Redesigning a nanobody against flagellar FliJ

The starting design is a 124-residue nanobody whose three binding loops rest against a helical surface of the flagellar protein FliJ from Methylococcaceae. Every structure and outcome here is a computed prediction, untested by experiment.

Target sequence: MKKSDRIKTLVELKAEQEKNALKGLGIYQRKLTELENQVESLKSYRNEYQESFNQLGRDGIKISQVLEFKSFIDKLDQAIEGQEHAMCLCKEELMQKRKMWESIHHKTNGLQKVLDSTIAVETQLKSRKEQSEMDERASRLGRNSKDGI

Starting nanobody: QVQLQESGGGLVQAGGSLRLSCATSTHDDLIAYMAWFRQAPGKEREFVAVLNLPRGKTDYANSVKNRFTISRDNAKNTVYLQMNSLKPEDTAVYYCAAKTALYIYNPDLDSYNWGQGTQVTVSS

Here is the predicted structure of the unmutated complex.
């Protein structure tokens, strides 16, 4: 088994680890995007609800409507706070997953460079051997030609 | 999780009327839109009507405009679809759907919470 064959096996194992780490990173990236969209949706909805209430207040309003509005806004604010907290936790996890992937990626690249240089050395040695064998065969043919008439 | 229960479907002759009801099993906290969709045999689920709950705005599919009315009972967690001048092509399973404020950004049908559906059959 050539040295390059052994190194190639290690590179393939590391590339698989890198691929799995990248899949994990992708999952957290998609989760973060969804959380960001949800926070934006809740905030936009809150603004619309506030504006609707402001319009109603200009036309005279019952105390029961004010209390109902305040209760609902409190629920919205609690939901926004909860989603913002989930988003922060997701950002922290994404950062850790990215650092892990970057570490694996760097090691894979290092092994790939070792593989490439090992193949280059083996290819050069094979070419030198083949040239030496052709030179020796030509020399033998030349001796046999001199003996022929 | 918003749970929805439709009622009011049945068999009616062309030109007749039906009123569908959709009750939510939870308080309607954070529900942004209530909508009706329908699905005829062999066809894709299609939009019928939508109510923006905070603003009270409605919108309708062209095929049902001026015949169907979506409304809400302010005292109840119930949304209605009043269907007038029914045609055989209105025959379908009608679904109530709700979209919470979390998912206003998402146009996909999967972002709605769906009821089980109620059959409406309009005979010619």
């Amino acid at each position: 088994m050539k040295k390059s064959d052994r190194i190639k096996t290690l590179v393939e194992l590391k590339a698989e680890q890198e691929k799995n780490a990248l899949k994990g990173l992708g999952i957290y990236q998609r989760k973060l995007t969804e959380l960001e969209n949800q926070v934006e949706s809740l905030k936009s909805y809150r603004n619309e609800y506030q504006e609707s209430f402001n319009q109603l207040g200009r036309d005279g309003i019952k105390i029961s409507q004010v209390l109902e509005f305040k209760s609902f806004i409190d629920k919205l604010d609690q939901a926004i706070e909860g989603q913002e907290h989930a988003m922060c936790l997701c950002k922290e996890e994404l950062m850790q997953k990215r650092k892990m992937w970057e570490s694996i990626h760097h090691k894979t690249n290092g092994l790939q460079k070792v593989l490439d240089s090992t193949i280059a050395v083996e290819t050069q040695l094979k070419s030198r051997k083949e040239q030496s064998e052709m030179d020796e065969r030509a020399s033998r043919l030349g001796r046999n030609s001199k003996d022929g008439i | 999780q918003v749970q929805l229960q439709e009622s009011g479907g049945g068999l009616v002759q062309a030109g007749g009327s039906l009123r569908l009801s959709c009750a939510t099993s939870t308080h309607d906290d954070l529900i942004a839109y209530m909508a009706w969709f329908r699905q005829a045999p062999g066809k894709e689920r299609e939009f019928v009507a939508v109510l923006n709950l905070p603003r009270g705005k409605t919108d309708y599919a062209n095929s049902v405009k001026n015949r169907f009315t979506i409304s809400r009972d302010n005292a109840k967690n119930t949304v209605y679809l009043q269907m007038n001048s029914l045609k055989p092509e209105d025959t379908a399973v009608y679904y109530c759907a709700a979209k919470t404020a979390l998912y206003i950004y998402n146009p996909d049908l999967d972002s709605y919470n769906w009821g089980q559906g109620t059959q409406v059959t309009v005979s010619s």

Residues are numbered sequentially along each chain, not by an antibody scheme. In the binder's first loop, CDR1, L30 lies against target F72 and L76, while I31 and A32 meet target Y45. In CDR2, P54 touches target Y45 and Y49, and R55 forms a salt bridge with target E48. CDR3 covers the target from N37 to Y45 and reaches Q83. Each variant changes the binder, working from the best design so far, called the template.

1. Binder I104, in CDR3, rests against target Y45. How does I104->V alter the interaction? It is predicted to strengthen, and this variant becomes the template. Valine trades the ring contact for a backbone hydrogen bond to target S41, so losing one carbon may let the loop settle closer to the helix.

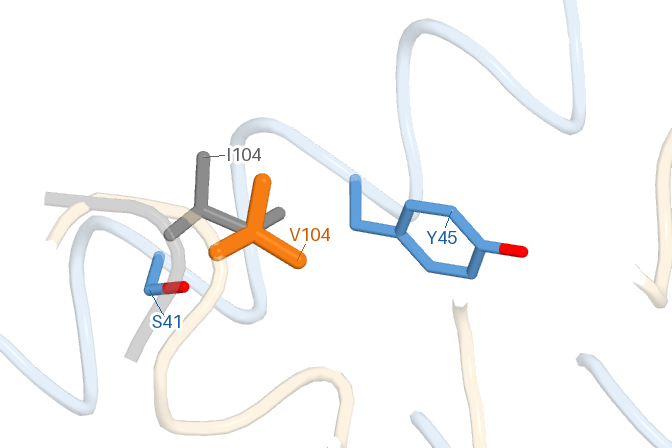
I104->V beside target S41 and Y45, with the old side chain gray, the new one orange and target residues blue. Throughout, dashed lines are the polar contacts of just the one model drawn; a bond that most other predictions lack is treated as absent in the text.

2. Binder V104 now makes that backbone bond to target S41. Is V104->N a help, a hindrance or neither? A large hindrance in the prediction, which finds no reliable binding arrangement. Asparagine is close to valine in size, so its polarity or different branching is the likely trouble.

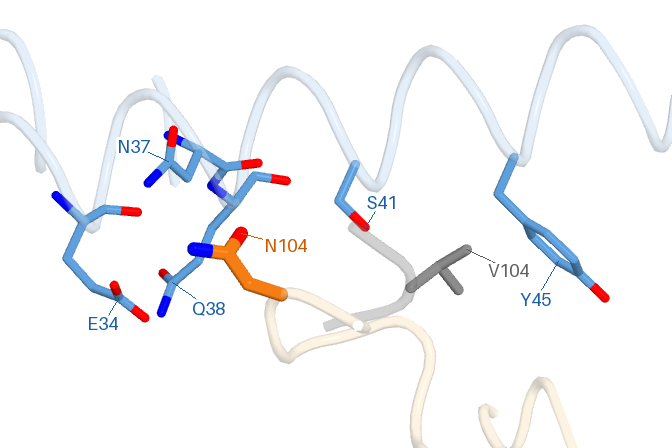
V104->N overlaid on the template's pose, near target Q38, S41 and Y45.

3. Binder L102, in CDR3, nestles among target Q38, L42 and Q83, with a backbone hydrogen bond to S41. Does L102->R retain less affinity than the template? Yes, far less is predicted, and the binder's placement becomes uncertain. Burying a long, charged side chain beside a target leucine is probably costly.

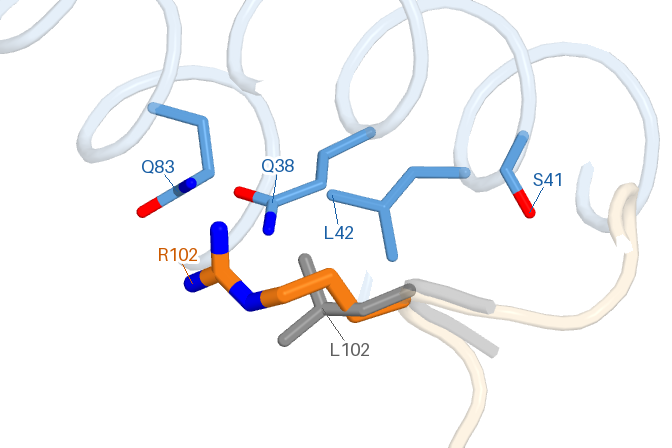
L102->R overlaid on the template's pose, among target Q38, S41, L42 and Q83.

4. Binder A101, also in CDR3, touches target Y45 and has a backbone hydrogen bond to S41. Does A101->G enhance binding? No, predicted binding falls sharply, and no dependable complex emerges. Glycine removes the methyl group and may also leave the loop too flexible.

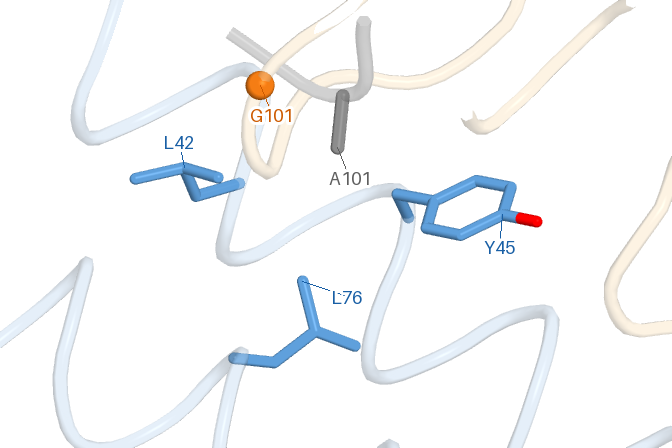
A101->G overlaid on the template's pose, near target L42, Y45 and L76.

5. Binder A32, in CDR1, also leans on target Y45. What does A32->N do to the interaction? The modelled interaction is greatly diminished, with no trustworthy placement. A larger, polar amide may find neither room nor hydrogen-bond partners beside the ring.

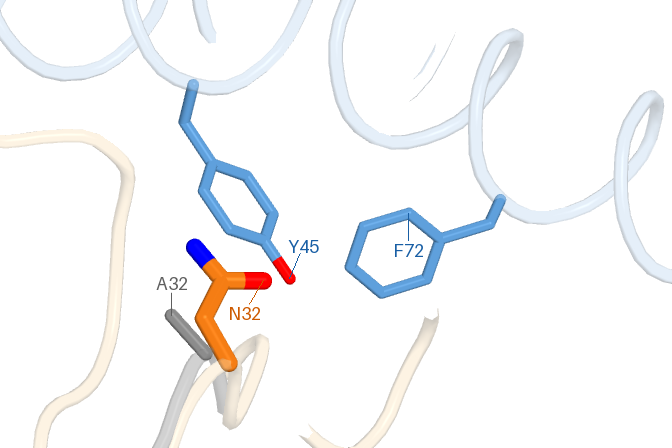
A32->N overlaid on the template's pose, near target Y45 and F72.

6. Return to binder A101, against target S41 and Y45. What is your verdict on A101->I? A severe hindrance to predicted binding, leaving the docking uncertain. Since glycine also fares badly, this spot seems to suit a methyl group and little more.

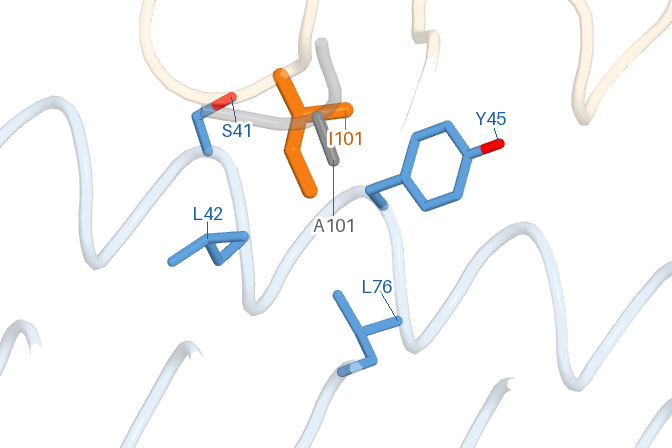
A101->I with target S41, L42, Y45 and L76.

7. Binder L102 still sits among target Q38, L42 and Q83. Does L102->S hold less affinity than the template? Yes, much less is expected, and the binder cannot be placed with confidence. Serine probably leaves empty the space that leucine fills with hydrophobic bulk.

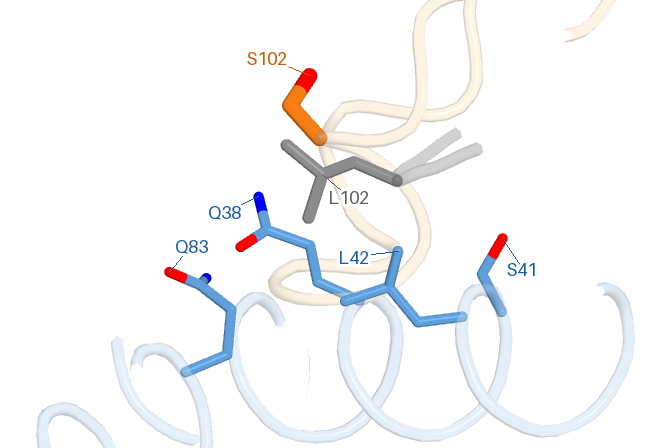
L102->S overlaid on the template's pose, among target Q38, S41, L42 and Q83.

8. In the template, binder I31 of CDR1 only grazes target F72. Does I31->V improve binding? No, predicted binding is about the same, and the template keeps isoleucine. Valine brushes that ring just as lightly, suggesting that the missing carbon contributes little.

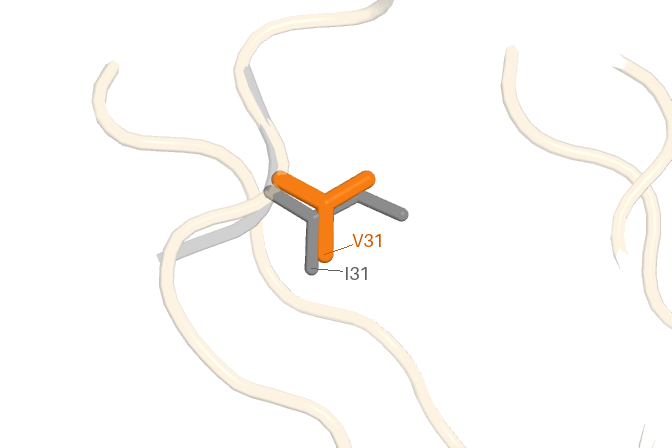
I31->V, with no target residue close enough to be drawn.

9. Binder Y105, in CDR3, hydrogen-bonds to target E34 and lies against N37 and S41. How does Y105->N affect the interaction? The computed interaction is enhanced, and the change is carried forward. Asparagine gives up target E34 and N37, keeps touching S41 and adds a backbone hydrogen bond to it. Binder A101 and V104 lose their backbone bonds to that serine, while V104 now presses against it. The smaller residue may let the loop seat itself better.

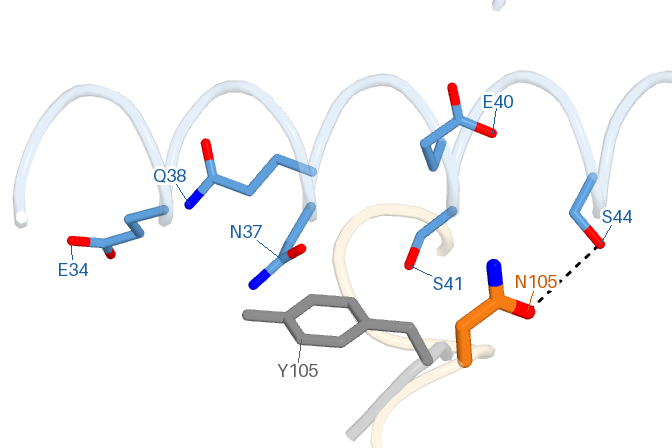
Y105->N with target E34, N37, S41 and their neighbors.

10. Binder A32 touches target Y45, binder L102 meets target Q38, L42 and Q83, and binder V104 now spans target S41 and Y45. Does A32->G + L102->I + V104->A help, hinder or do neither? It greatly hinders predicted binding. G32 makes a backbone hydrogen bond to target Y45, and I102 keeps leucine's packing partners, but both I102 and A104 lose hold of target S41. Binder Y103 also loses its hydrogen bond to target Q38. A loosened CDR3 is plausible, though no single change can be blamed.

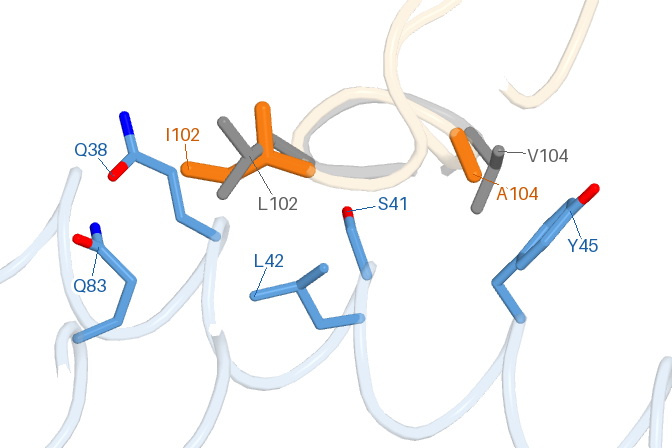
L102->I and V104->A with target Q38, S41, L42, Y45 and Q83.

11. Binder V104 remains against target S41 and Y45. Does V104->L retain less affinity than the template? Yes, far less, by prediction. Leucine keeps the tyrosine contact but loses the serine. As isoleucine also trails valine, the site appears to prefer a compact hydrophobic group.

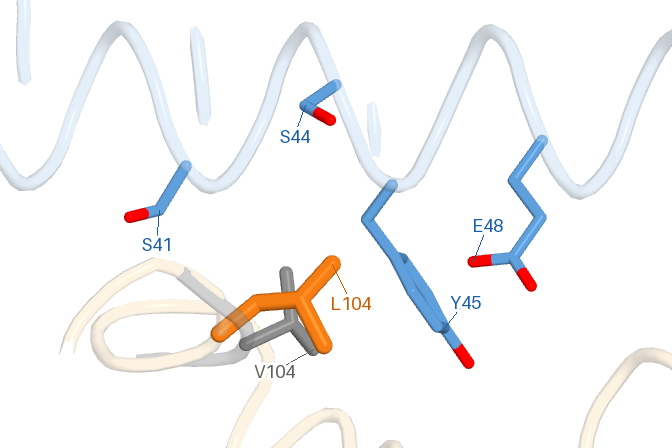
V104->L with target S41, S44, Y45 and E48.

12. In CDR2, binder N52 hydrogen-bonds to target Y45, and binder P54 touches target Y45, Y49 and F72. Binder L102 meets target Q38, S41, L42 and Q83. Does N52->D + P54->N + L102->F enhance binding? Yes, predicted binding improves, and all three changes enter the template. D52 keeps its hydrogen bond and now also rests against target Y45. N54 retains proline's aromatic neighbors and adds a hydrogen bond to the same tyrosine. F102 preserves leucine's contacts and reaches target A79. Polar bonding and fuller hydrophobic packing could both contribute, but their shares cannot be separated.

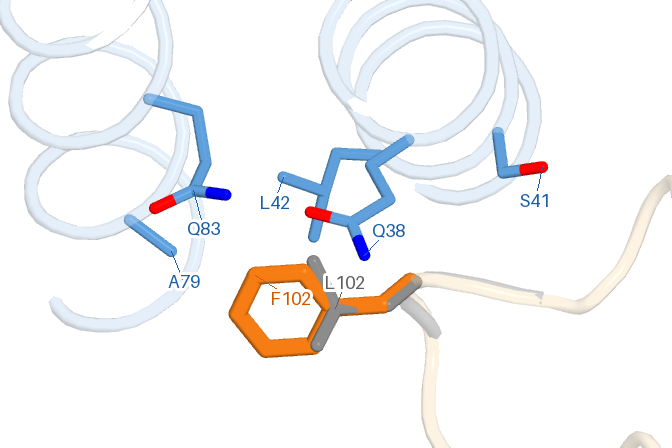
L102->F with target Q38, S41, L42, A79 and Q83.

13. Binder A32 still adjoins target Y45. How does A32->M alter the interaction? It is predicted to weaken greatly. Methionine still touches the ring, but binder D52 stops packing against it, binder R55 loses its packing with target E48, and binder N105 loses its backbone bond to target S41. The extra bulk probably nudges all three loops out of place.

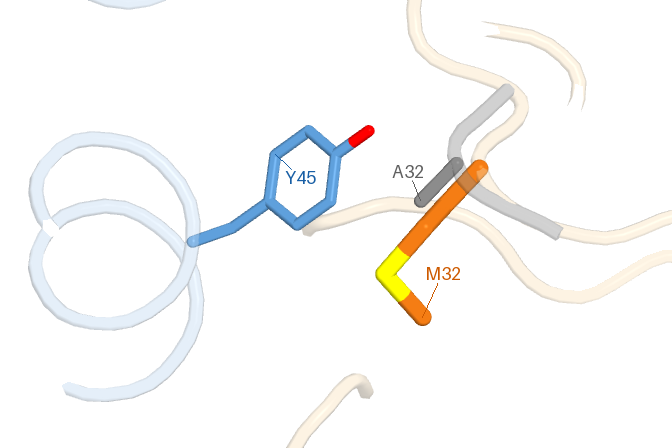
A32->M beside target Y45.

14. Binder L30, in CDR1, lies across target F72, K75 and L76. Would you call L30->G a help, a hindrance or neither? A major hindrance to computed binding, with no credible bound arrangement. Removing the side chain likely takes away a hydrophobic anchor and loosens the loop.

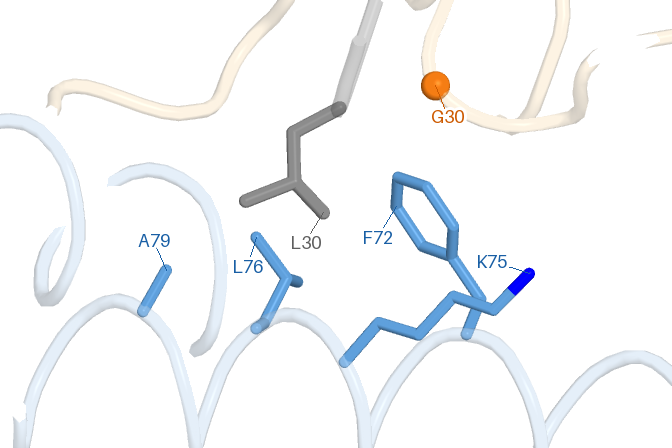
L30->G with target F72, K75, L76 and A79.

15. Binder A32, D52 and V104 all contact target Y45, and the valine also touches target S41. Does A32->Y + D52->Y + V104->D keep less affinity than the template? Yes, far less is predicted, and the contacts cannot be reliably assigned. Two added rings may crowd the target tyrosine, and aspartate brings charge to a packed spot, but these effects are not isolated.

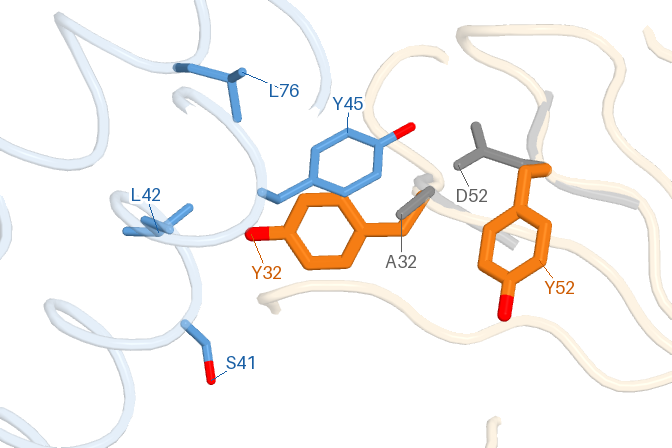
A32->Y and D52->Y overlaid on the template's pose, near target S41, L42, Y45 and L76.

16. Binder F102 sits among target Q38, L42, A79 and Q83, with a backbone bond to S41. Does F102->Y enhance binding? No, modelled binding is essentially unaltered, so phenylalanine stays. Tyrosine makes the same contacts, suggesting that the ring does the work and the hydroxyl is merely tolerated.

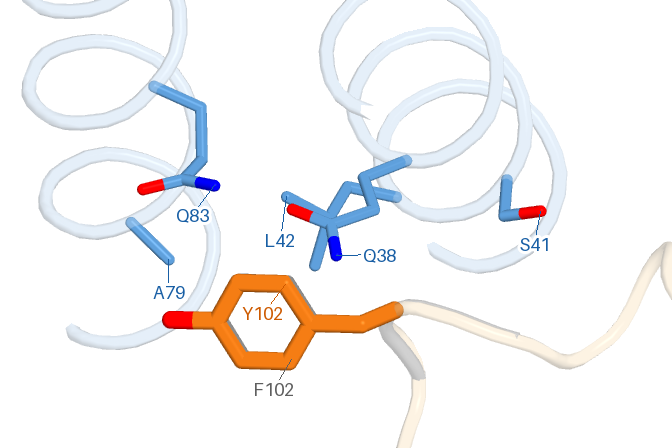
F102->Y with target Q38, S41, L42, A79 and Q83.

The best design overall is variant 12, which carries N52->D + P54->N + L102->F + I104->V + Y105->N. It is predicted to bind far better than the starting design, with a confidently modelled interface.

Final nanobody: QVQLQESGGGLVQAGGSLRLSCATSTHDDLIAYMAWFRQAPGKEREFVAVLDLNRGKTDYANSVKNRFTISRDNAKNTVYLQMNSLKPEDTAVYYCAAKTAFYVNNPDLDSYNWGQGTQVTVSS

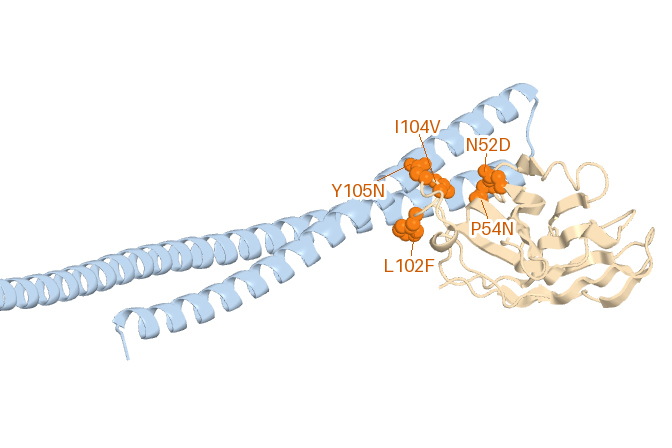
The whole final complex, with the target pale blue, the binder pale orange and side chains that differ from the start as orange spheres.

So what does this target want from a binder? The predictions favor a close fit around target Y45, with alanine at binder positions 32 and 101 and valine at 104. Binder D52 and N54 hydrogen-bond to that tyrosine, though their benefit is seen only together with F102. Position 102 suits leucine or an aromatic ring beside target L42, and binder L30 supplies hydrophobic contact with target F72 and L76. At binder position 105, asparagine is preferred to tyrosine against target S41. In the final model, binder Y103 also hydrogen-bonds to target Q38, and binder R55 and framework K76 form salt bridges with target E48 and E68 respectively, although no variant changes these residues.

The predictions disfavor glycine at binder positions 30 and 101, added bulk at 32 and 101, a charged or small polar residue at 102, and a longer or polar side chain at 104.